# Shaping a minibinder along the strands of ApaG

A glutamine on one of the β-strands of ApaG, a Co2+/Mg2+ efflux protein from Bacteroidota, offers a partner both its side chain and its backbone. Our starting design, a 65-residue minibinder, lays a strand beside it and a helix across it. Nothing here is measured: the structures are computed, and every verdict on binding is a prediction drawn from them.

Target: MVNGRLGGSNADLCTMNTVVTQGVRVTAQSLYEAAHSDPKAGRYLFSYWITIANHGLGSVQLKRRRWNIWDSLAAMHEVEGPGVVGETPTLAPGEDYSYQSACMLCSGLGRMRGSYTMCRPDGSEFEVRIPEMVLEVPFLAN

Starting binder: MKGYIDVGIRPVGDTYEVSLYIEYEEDDEVVKLVIKIRLDEKSARELFFELVKIAVELMPKLKIV

Computed backbone of the complex, before any changes:
């Protein structure tokens, strides 16, 4: 099954992780993109899908993201920036926001962990955790 | 941090929006480029992966750490 909104196949949903922080639910899934990888050149592309759902009582705005990326054959590094996919969405109670992006590793094994900085209408900020994603090549894709 | 690049894709109604965001500092100024294109799913996915390839190629050239 091809998911244009969240993750890959239904088998991938068995490994889907969810974390709730102060009423904000974040669901993360990843998929190895064999057709867009080149293992002989050390290029392993992984897609990931994120769904952010506001189950709280007030609106929240996503302001910044931070990722810590571990690659088994490279130094760990951090990615930080404003928004996600060029946006700083505001989520009213009951709204959600989904997006897909990608991470290129130089190995077939790594991890992504991160957080979003959210802002309330009164200007206060809080960190929302993103569930850890294990990025690994399935043995069938070898 | 001198710059970064962000590529994404998300559903918007019956279409898919592909995004490319580039920010870098040059001569004490911040340069920003934001491109958003809405396409059918197949075209959007094709563009998304091509932009990811470009982003990976550009990332070492945009960062001075």
């Amino acid at each position: 099954m091809v998911n244009g909104r969240l993750g890959g196949s239904n088998a991938d949903l068995c490994t889907m992780n969810t974390v709730v922080t102060q009423g904000v639910r974040v669901t993360a899934q990843s998929l190895y993109e064999a057709a867009h990888s080149d293992p002989k050149a050390g290029r392993y592309l992984f897609s990931y899908w994120i769904t952010i759902a506001n189950h709280g009582l007030g609106s929240v705005q996503l302001k910044r993201r931070r990722w810590n990326i571990w690659d088994s054959l490279a130094a760990m590094h951090e990615v930080e920036g404003p928004g996600v996919v060029g946006e700083t969405p505001t989520l009213a109670p009951g709204e959600d926001y989904s997006y897909q992006s990608a991470c290129m590793l130089c190995s077939g094994l790594g991890r992504m962990r991160g957080s979003y900085t959210m802002c309330r209408p009164d200007g206060s900020e809080f960190e929302v955790r993103i569930p850890e994603m294990v990025l690994e090549v399935p043995f069938l894709a070898n | 941090m001198k710059g970064y690049i962000d590529v994404g894709i998300r559903p918007v109604g019956d279409t898919y929006e592909v995004s490319l965001y580039i920010e870098y500092e040059e001569d004490d100024e911040v340069v920003k480029l934001v491109i958003k294109i809405r396409l059918d799913e197949k075209s959007a996915r094709e563009l998304f992966f091509e932009l990811v390839k470009i982003a990976v190629e550009l990332m070492p050239k945009l960062k001075i750490v």

Each candidate applies a few swaps to the best design so far, initially the starting binder. Because the swaps arrive together, any explanation is an inference. Residues belong to the binder unless marked as the target's.

## The first strand and the helix

Would a candidate with Arg10→Ile, Ser19→Asn and Phe48→Asp be preferred over the starting design?

Prediction: No, the starting design binds better. On the first strand, Arg10 lies against target Tyr97 and Tyr99 and hydrogen-bonds to Tyr97 and the Ser98 backbone; isoleucine cannot make those bonds. On the helix, Asp48 bonds to target Gln100 but gives up the ring's packing against Gln100 and Ser101. Asn19 behaves much like serine.

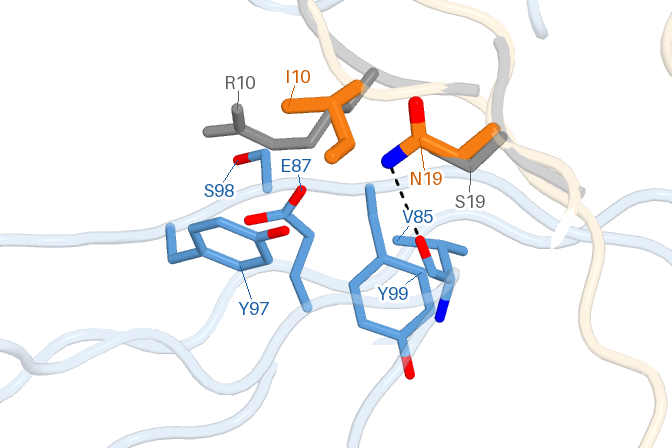
Arg10→Ile and Ser19→Asn near target Val85, Tyr97 and Tyr99, with old side chains gray, new ones orange and target residues blue. Throughout, dashed lines are the polar contacts of just the one model drawn; the text goes by what most predictions agree on, which may be fewer bonds.

Is Gly8→Trp, Glu17→His and Phe49→Ala expected to outperform the starting design?

Prediction: No, it underperforms. Trp8 finds new contacts with target Arg65, Val84, Val85 and Tyr99, and His17 removes a negative charge near target Glu87. But the binder shifts, and Ala49 is too small to fill Phe49's place against target Glu33, His36 and Leu45.

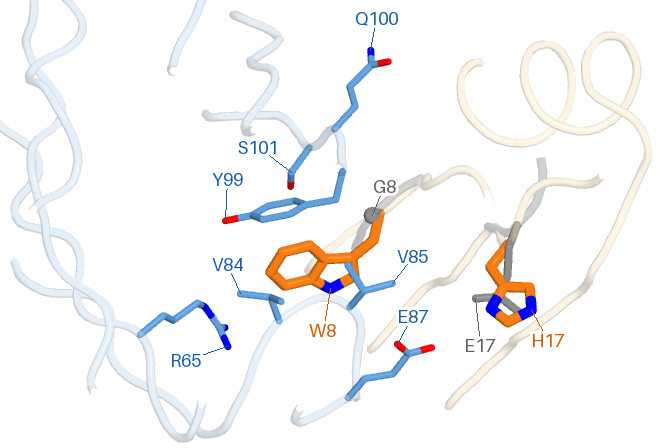
Gly8→Trp and Glu17→His near target Arg65, Val85, Glu87 and Tyr99.

Is it fair to say that Arg10→Glu, Arg45→Lys and Phe49→Val improve modelled binding?

Prediction: No, binding is far weaker. No reliable bound arrangement emerges, so there are no new contacts to read. Reversing a charge near target Glu87 and removing the helix's Phe49 ring are both plausible causes.

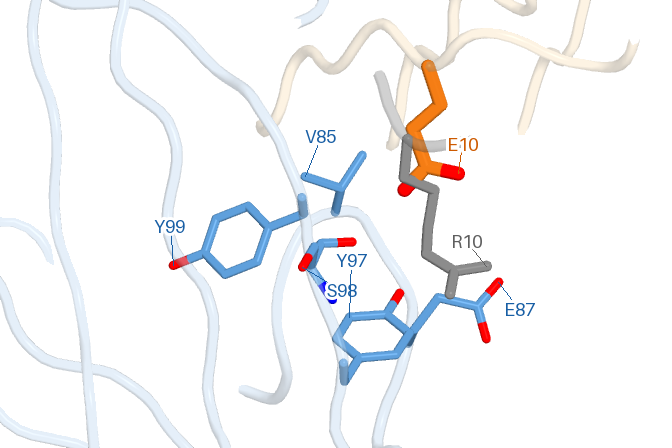
Arg10→Glu with target Glu87, Tyr97, Ser98 and Tyr99.

Compare Tyr4→Ile, Arg45→Tyr and Ile64→Leu with the starting design: which should bind more tightly?

Prediction: The candidate, which becomes the best design so far. Arg45 only grazes target Gln100, whereas Tyr45 both rests against it and hydrogen-bonds to it. In the tail, Leu64 begins to brush target Val79 and Ala102. Ile4 loosens the packing on target Gly81 and Pro82, apparently at an affordable price.

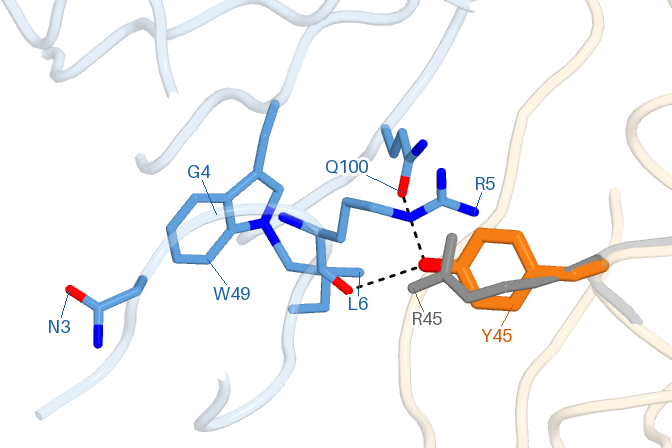
Arg45→Tyr with target Arg5, Trp49 and Gln100.

True or false: Val52→Ala, Val56→Ala and Lys63→Glu would cost some predicted binding.

Prediction: False; binding is about the same, and the best design so far stays. Ala52 withdraws from target Leu45 and Ala102, Ala56 still reaches target Met104, and Glu63 loses lysine's contact with target Val79. Lys53's new bond to target His36 may compensate.

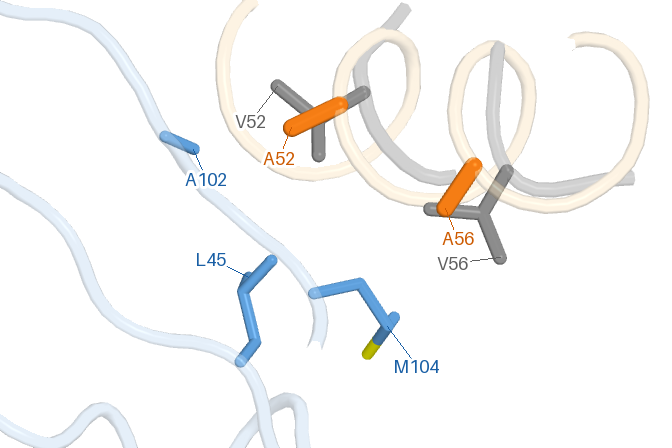
Val52→Ala and Val56→Ala with target Leu45, Ala102 and Met104.

## Around the target's Val85 loop

Would Tyr21→His, Lys36→Ala and Phe48→Tyr be preferred over the best design so far?

Prediction: No, the existing design binds better. Lys36, on the third strand, forms a salt bridge with target Glu87 and bonds to the Val85 backbone; alanine does neither. His21 loses tyrosine's contact with target Pro82. Tyr48 adds a bond to the target's Ser101 backbone, seemingly too little to make up the difference.

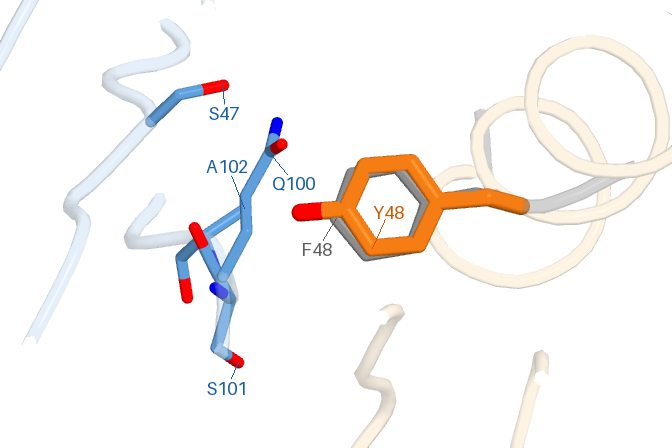
Phe48→Tyr with target Gln100, Ser101 and Ala102.

Does the model have Ile4→Val, Asp6→Glu and Val56→Ala outperforming the best design so far?

Prediction: No, it underperforms. Glu6 keeps aspartate's salt bridge to target Arg65, Val4 remains peripheral, and Ala56 still meets target Met104. Arg10 loses its bond to the target's Ser98 backbone, but the contacts offer no clear explanation.

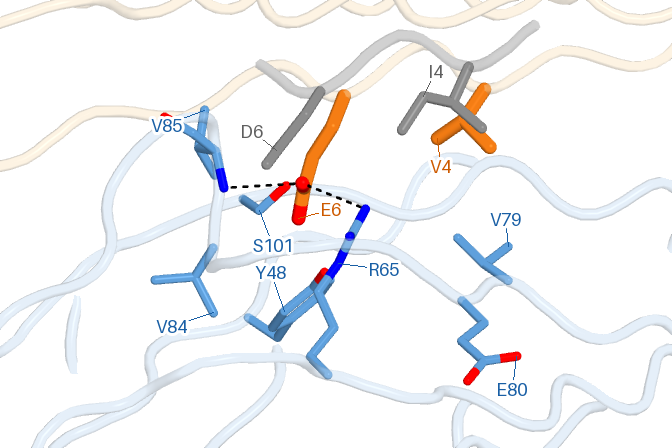
Asp6→Glu and Ile4→Val near target Arg65, Val79 and Val85.

Can we say that Arg10→Tyr, Tyr45→Val and Phe49→Ser improve computed binding?

Prediction: No, it falls sharply, and the binder finds no dependable placement. The swaps replace side chains that meet target Tyr97 and Tyr99, Gln100, and Leu45 respectively, so several supports may go at once.

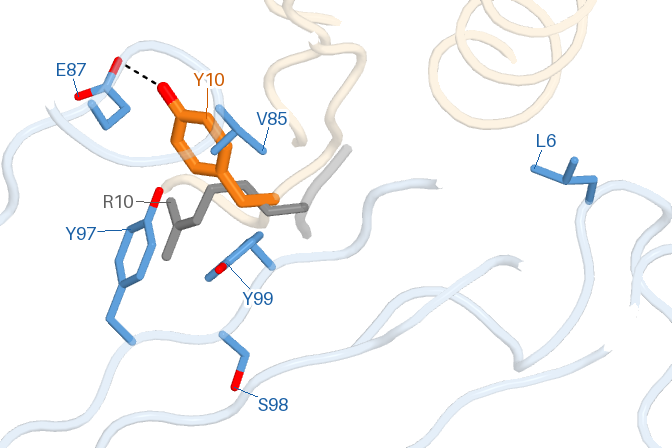
Arg10→Tyr with target Glu87, Tyr97, Ser98 and Tyr99.

Set Ile4→Thr, Arg10→Ala and Tyr21→Arg against the best design so far: which is expected to hold on more tightly?

Prediction: The existing design, by a wide margin. Ala10 still touches target Tyr99 but loses Tyr97 and the Ser98 backbone bond, suggesting that arginine's reach and polar tip matter. Thr4 makes no lasting contact, while Arg21 gains a bond to the target's Pro82 backbone.

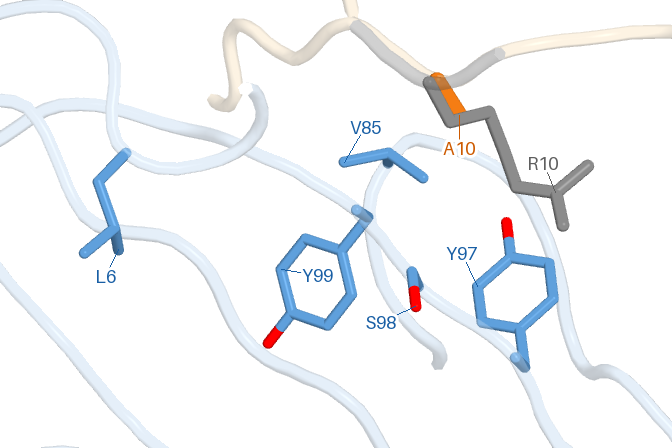
Arg10→Ala with target Tyr97, Ser98 and Tyr99.

True or false: Asp6→Thr, Tyr45→Arg and Val52→Ala would weaken modelled binding.

Prediction: False; binding improves, and this becomes the best design so far. Thr6 trades the salt bridge with target Arg65 for a hydrogen bond and still leans on target Val85; its branched shape also suits a strand. The restored Arg45 bonds to target Gln100, and Ala52 only skims target Leu45. Elsewhere, Ile4 settles on target Val79, Phe48 regains Gln100 and Arg10 pairs with target Glu87, so the gain may reflect a better overall seating.

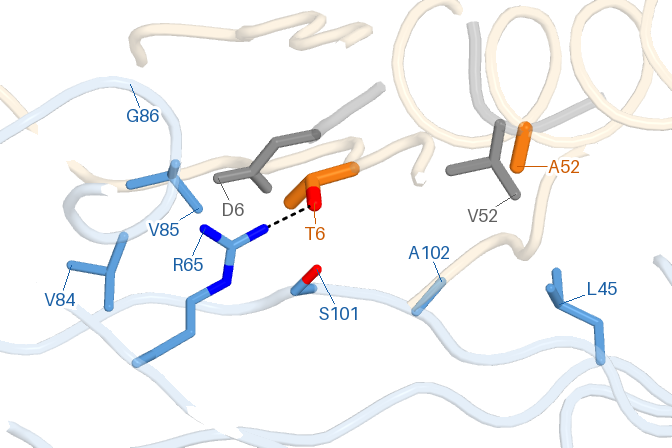
Asp6→Thr and Val52→Ala near target Leu45, Arg65, Val85 and Ala102.

## The tail and the central contacts

Would Thr6→Glu, Glu57→Lys and Lys63→Glu be preferred over the best design so far?

Prediction: No, the existing design binds better. Lys63 now lies across target Ile69, His77 and Val79 and bonds to the Met104 backbone; the shorter, acidic Glu63 keeps only His77. That may be why a swap tolerated in an earlier combination looks costlier here. Lys57 drops a faint contact with target Arg43, and Glu6's salt bridge to target Arg65 does not rescue the set.

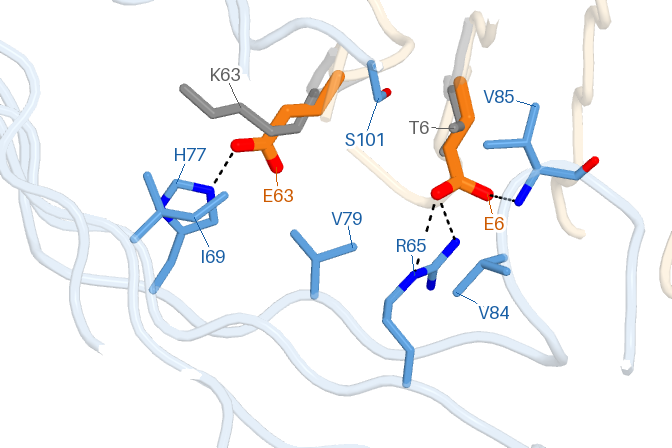
Lys63→Glu and Thr6→Glu near target Arg65, Ile69, His77 and Val79.

Should Ile9→Phe, Phe49→Leu and Leu64→Tyr outperform the best design so far?

Prediction: No, it underperforms badly. Leu64 packs against target Met104 and pairs with it backbone to backbone. Tyr64 loses both, and neighbouring Lys63 lets go of its packing partners, as though the tail has peeled away. Leu49 misses target Leu45, while Phe9 keeps the backbone bond to target Gln100 and adds contact with target Trp49.

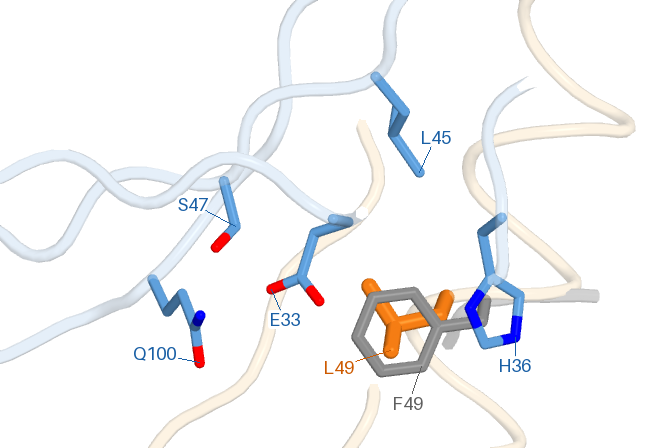
Phe49→Leu with target Glu33, His36 and Leu45.

Is it true that Lys36→Gln, Phe48→Trp and Leu64→Val strengthen predicted binding?

Prediction: No, it is much weaker. Neutral Gln36 gives up the salt bridge to target Glu87 and the bond to the Gly86 backbone. Val64 touches target Met104 but loses the backbone pairing. Trp48 keeps phenylalanine's partners, though its bulk may be why Phe49 leaves target Leu45.

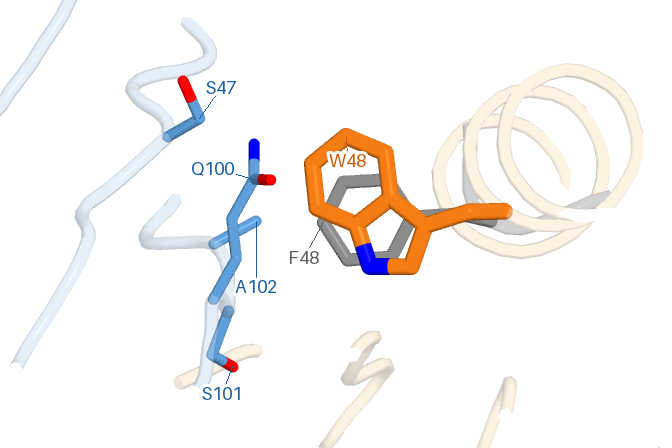
Phe48→Trp with target Ser47, Gln100 and Ser101.

Compare Thr6→Tyr, Ile9→Gln and Lys36→Val with the best design so far: which is modelled to bind more tightly?

Prediction: The existing design, by far. Val36 has neither the charge nor the length to engage target Glu87. Tyr6 rests on target Arg65 but loses threonine's hydrogen bond and its contact with target Val85. Gln9's extra bond to target Gln100 appears insufficient to offset this.

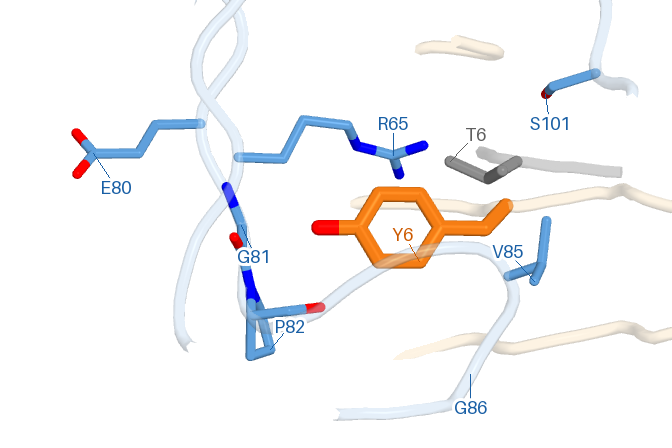
Thr6→Tyr with target Arg65, Pro82 and Val85.

## The rim and the strand edge

True or false: Lys32→Arg, Val56→Ala and Lys61→Glu would give up some computed binding.

Prediction: False; binding improves, making this the best design so far. On the third strand, Arg32 packs against target Pro82, which lysine only brushes, and Lys36 recovers its bond to the target's Val85 backbone. Ala56 eases away from target Arg43 and Met104, and position 61 has no stable contact either way. The added grip on the target's loop is a possible explanation.

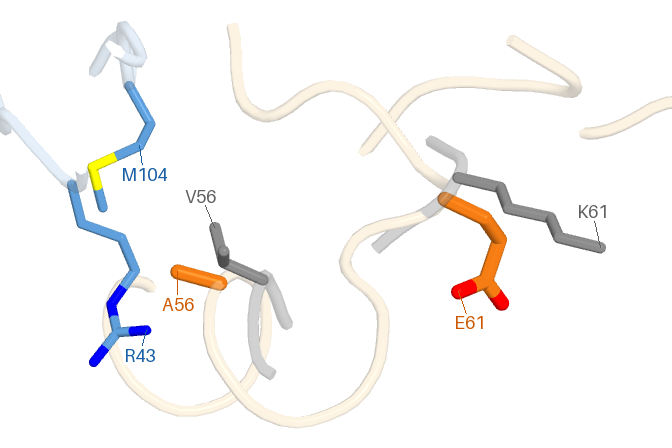
Val56→Ala and Lys61→Glu with target Arg43 and Met104.

Would Phe48→Ile, Phe49→Asn and Lys63→Arg be preferred over the best design so far?

Prediction: No, the existing design binds far better. Without the two rings, Ile48 hardly reaches target Gln100 and Ser101, and Asn49 keeps only target His36. Arg63 preserves the charge and bonds to target His77, but loses Ile69 and the Met104 backbone.

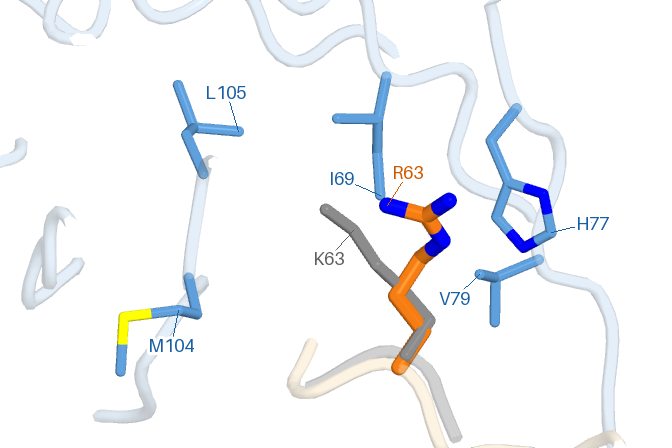
Lys63→Arg with target Ile69, His77 and Met104.

Is Ile4→Phe, Ile9→Pro and Arg10→His expected to outperform the best design so far?

Prediction: No, it falls far behind. Proline has no backbone NH, and the strand's pairing with target Gln100 disappears. His10 touches target Glu87 but abandons Tyr97, Ser98 and Tyr99. Phe4's added contact with target Arg65 seems small by comparison.

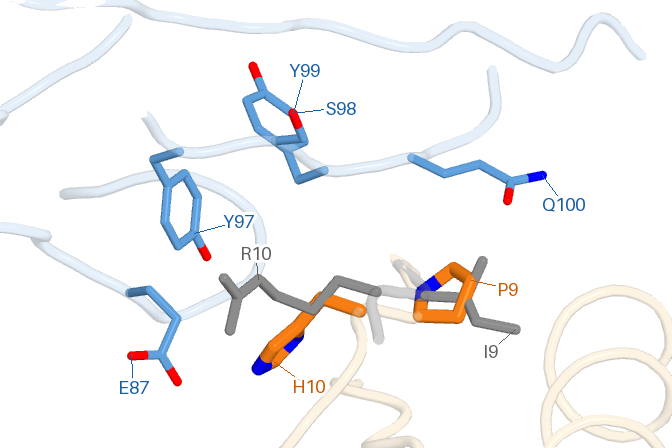
Arg10→His and Ile9→Pro near target Tyr97, Tyr99 and Gln100.

## The whole interface

The best design overall is the candidate that introduces Lys32→Arg, Val56→Ala and Lys61→Glu. It also carries Tyr4→Ile, Ile64→Leu, Asp6→Thr and Val52→Ala, with position 45 back at arginine. It is predicted to bind far better than the starting design, and its modelled interface is confident.

Final binder: MKGIITVGIRPVGDTYEVSLYIEYEEDDEVVRLVIKIRLDEKSARELFFELAKIAAELMPELKLV

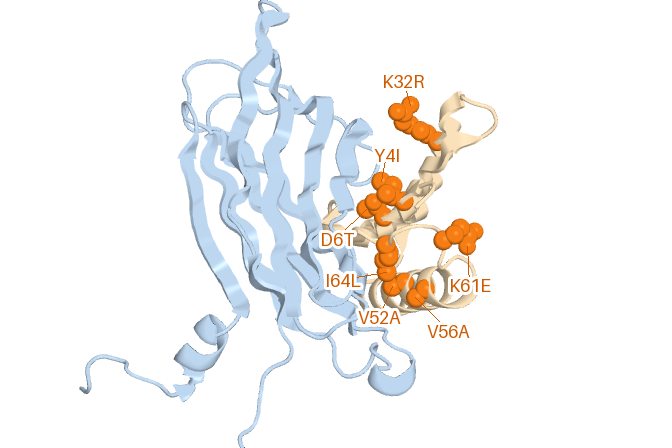
The final complex, with the target pale blue, the binder pale orange and side chains that differ from the start as orange spheres.

What does ApaG want from a binder? No swap is tested alone, but the predictions favor a consistent arrangement. The first strand needs a backbone that can bond to the target at positions 7 and 9, reaching Ser101 and Gln100, with arginine at 10 lying over target Tyr97 and Tyr99. A long, positive Lys36 meets target Glu87. Phenylalanines at 48 and 49 cover target Gln100 and Ser101, and Glu33, His36 and Leu45, respectively. In the tail, Lys63 lies along target Ile69 and His77, Leu64 pairs with target Met104, and Val65 nestles among target Trp67, Ile69, Val79 and Cys103.

At the margins, the predictions favor isoleucine at 4, threonine at 6 and arginine at 32, and they accept alanine at 52 and 56. They argue against proline at 9, replacing Arg10 or either of those phenylalanines, removing the charge at 36, and any swap that loosens the tail.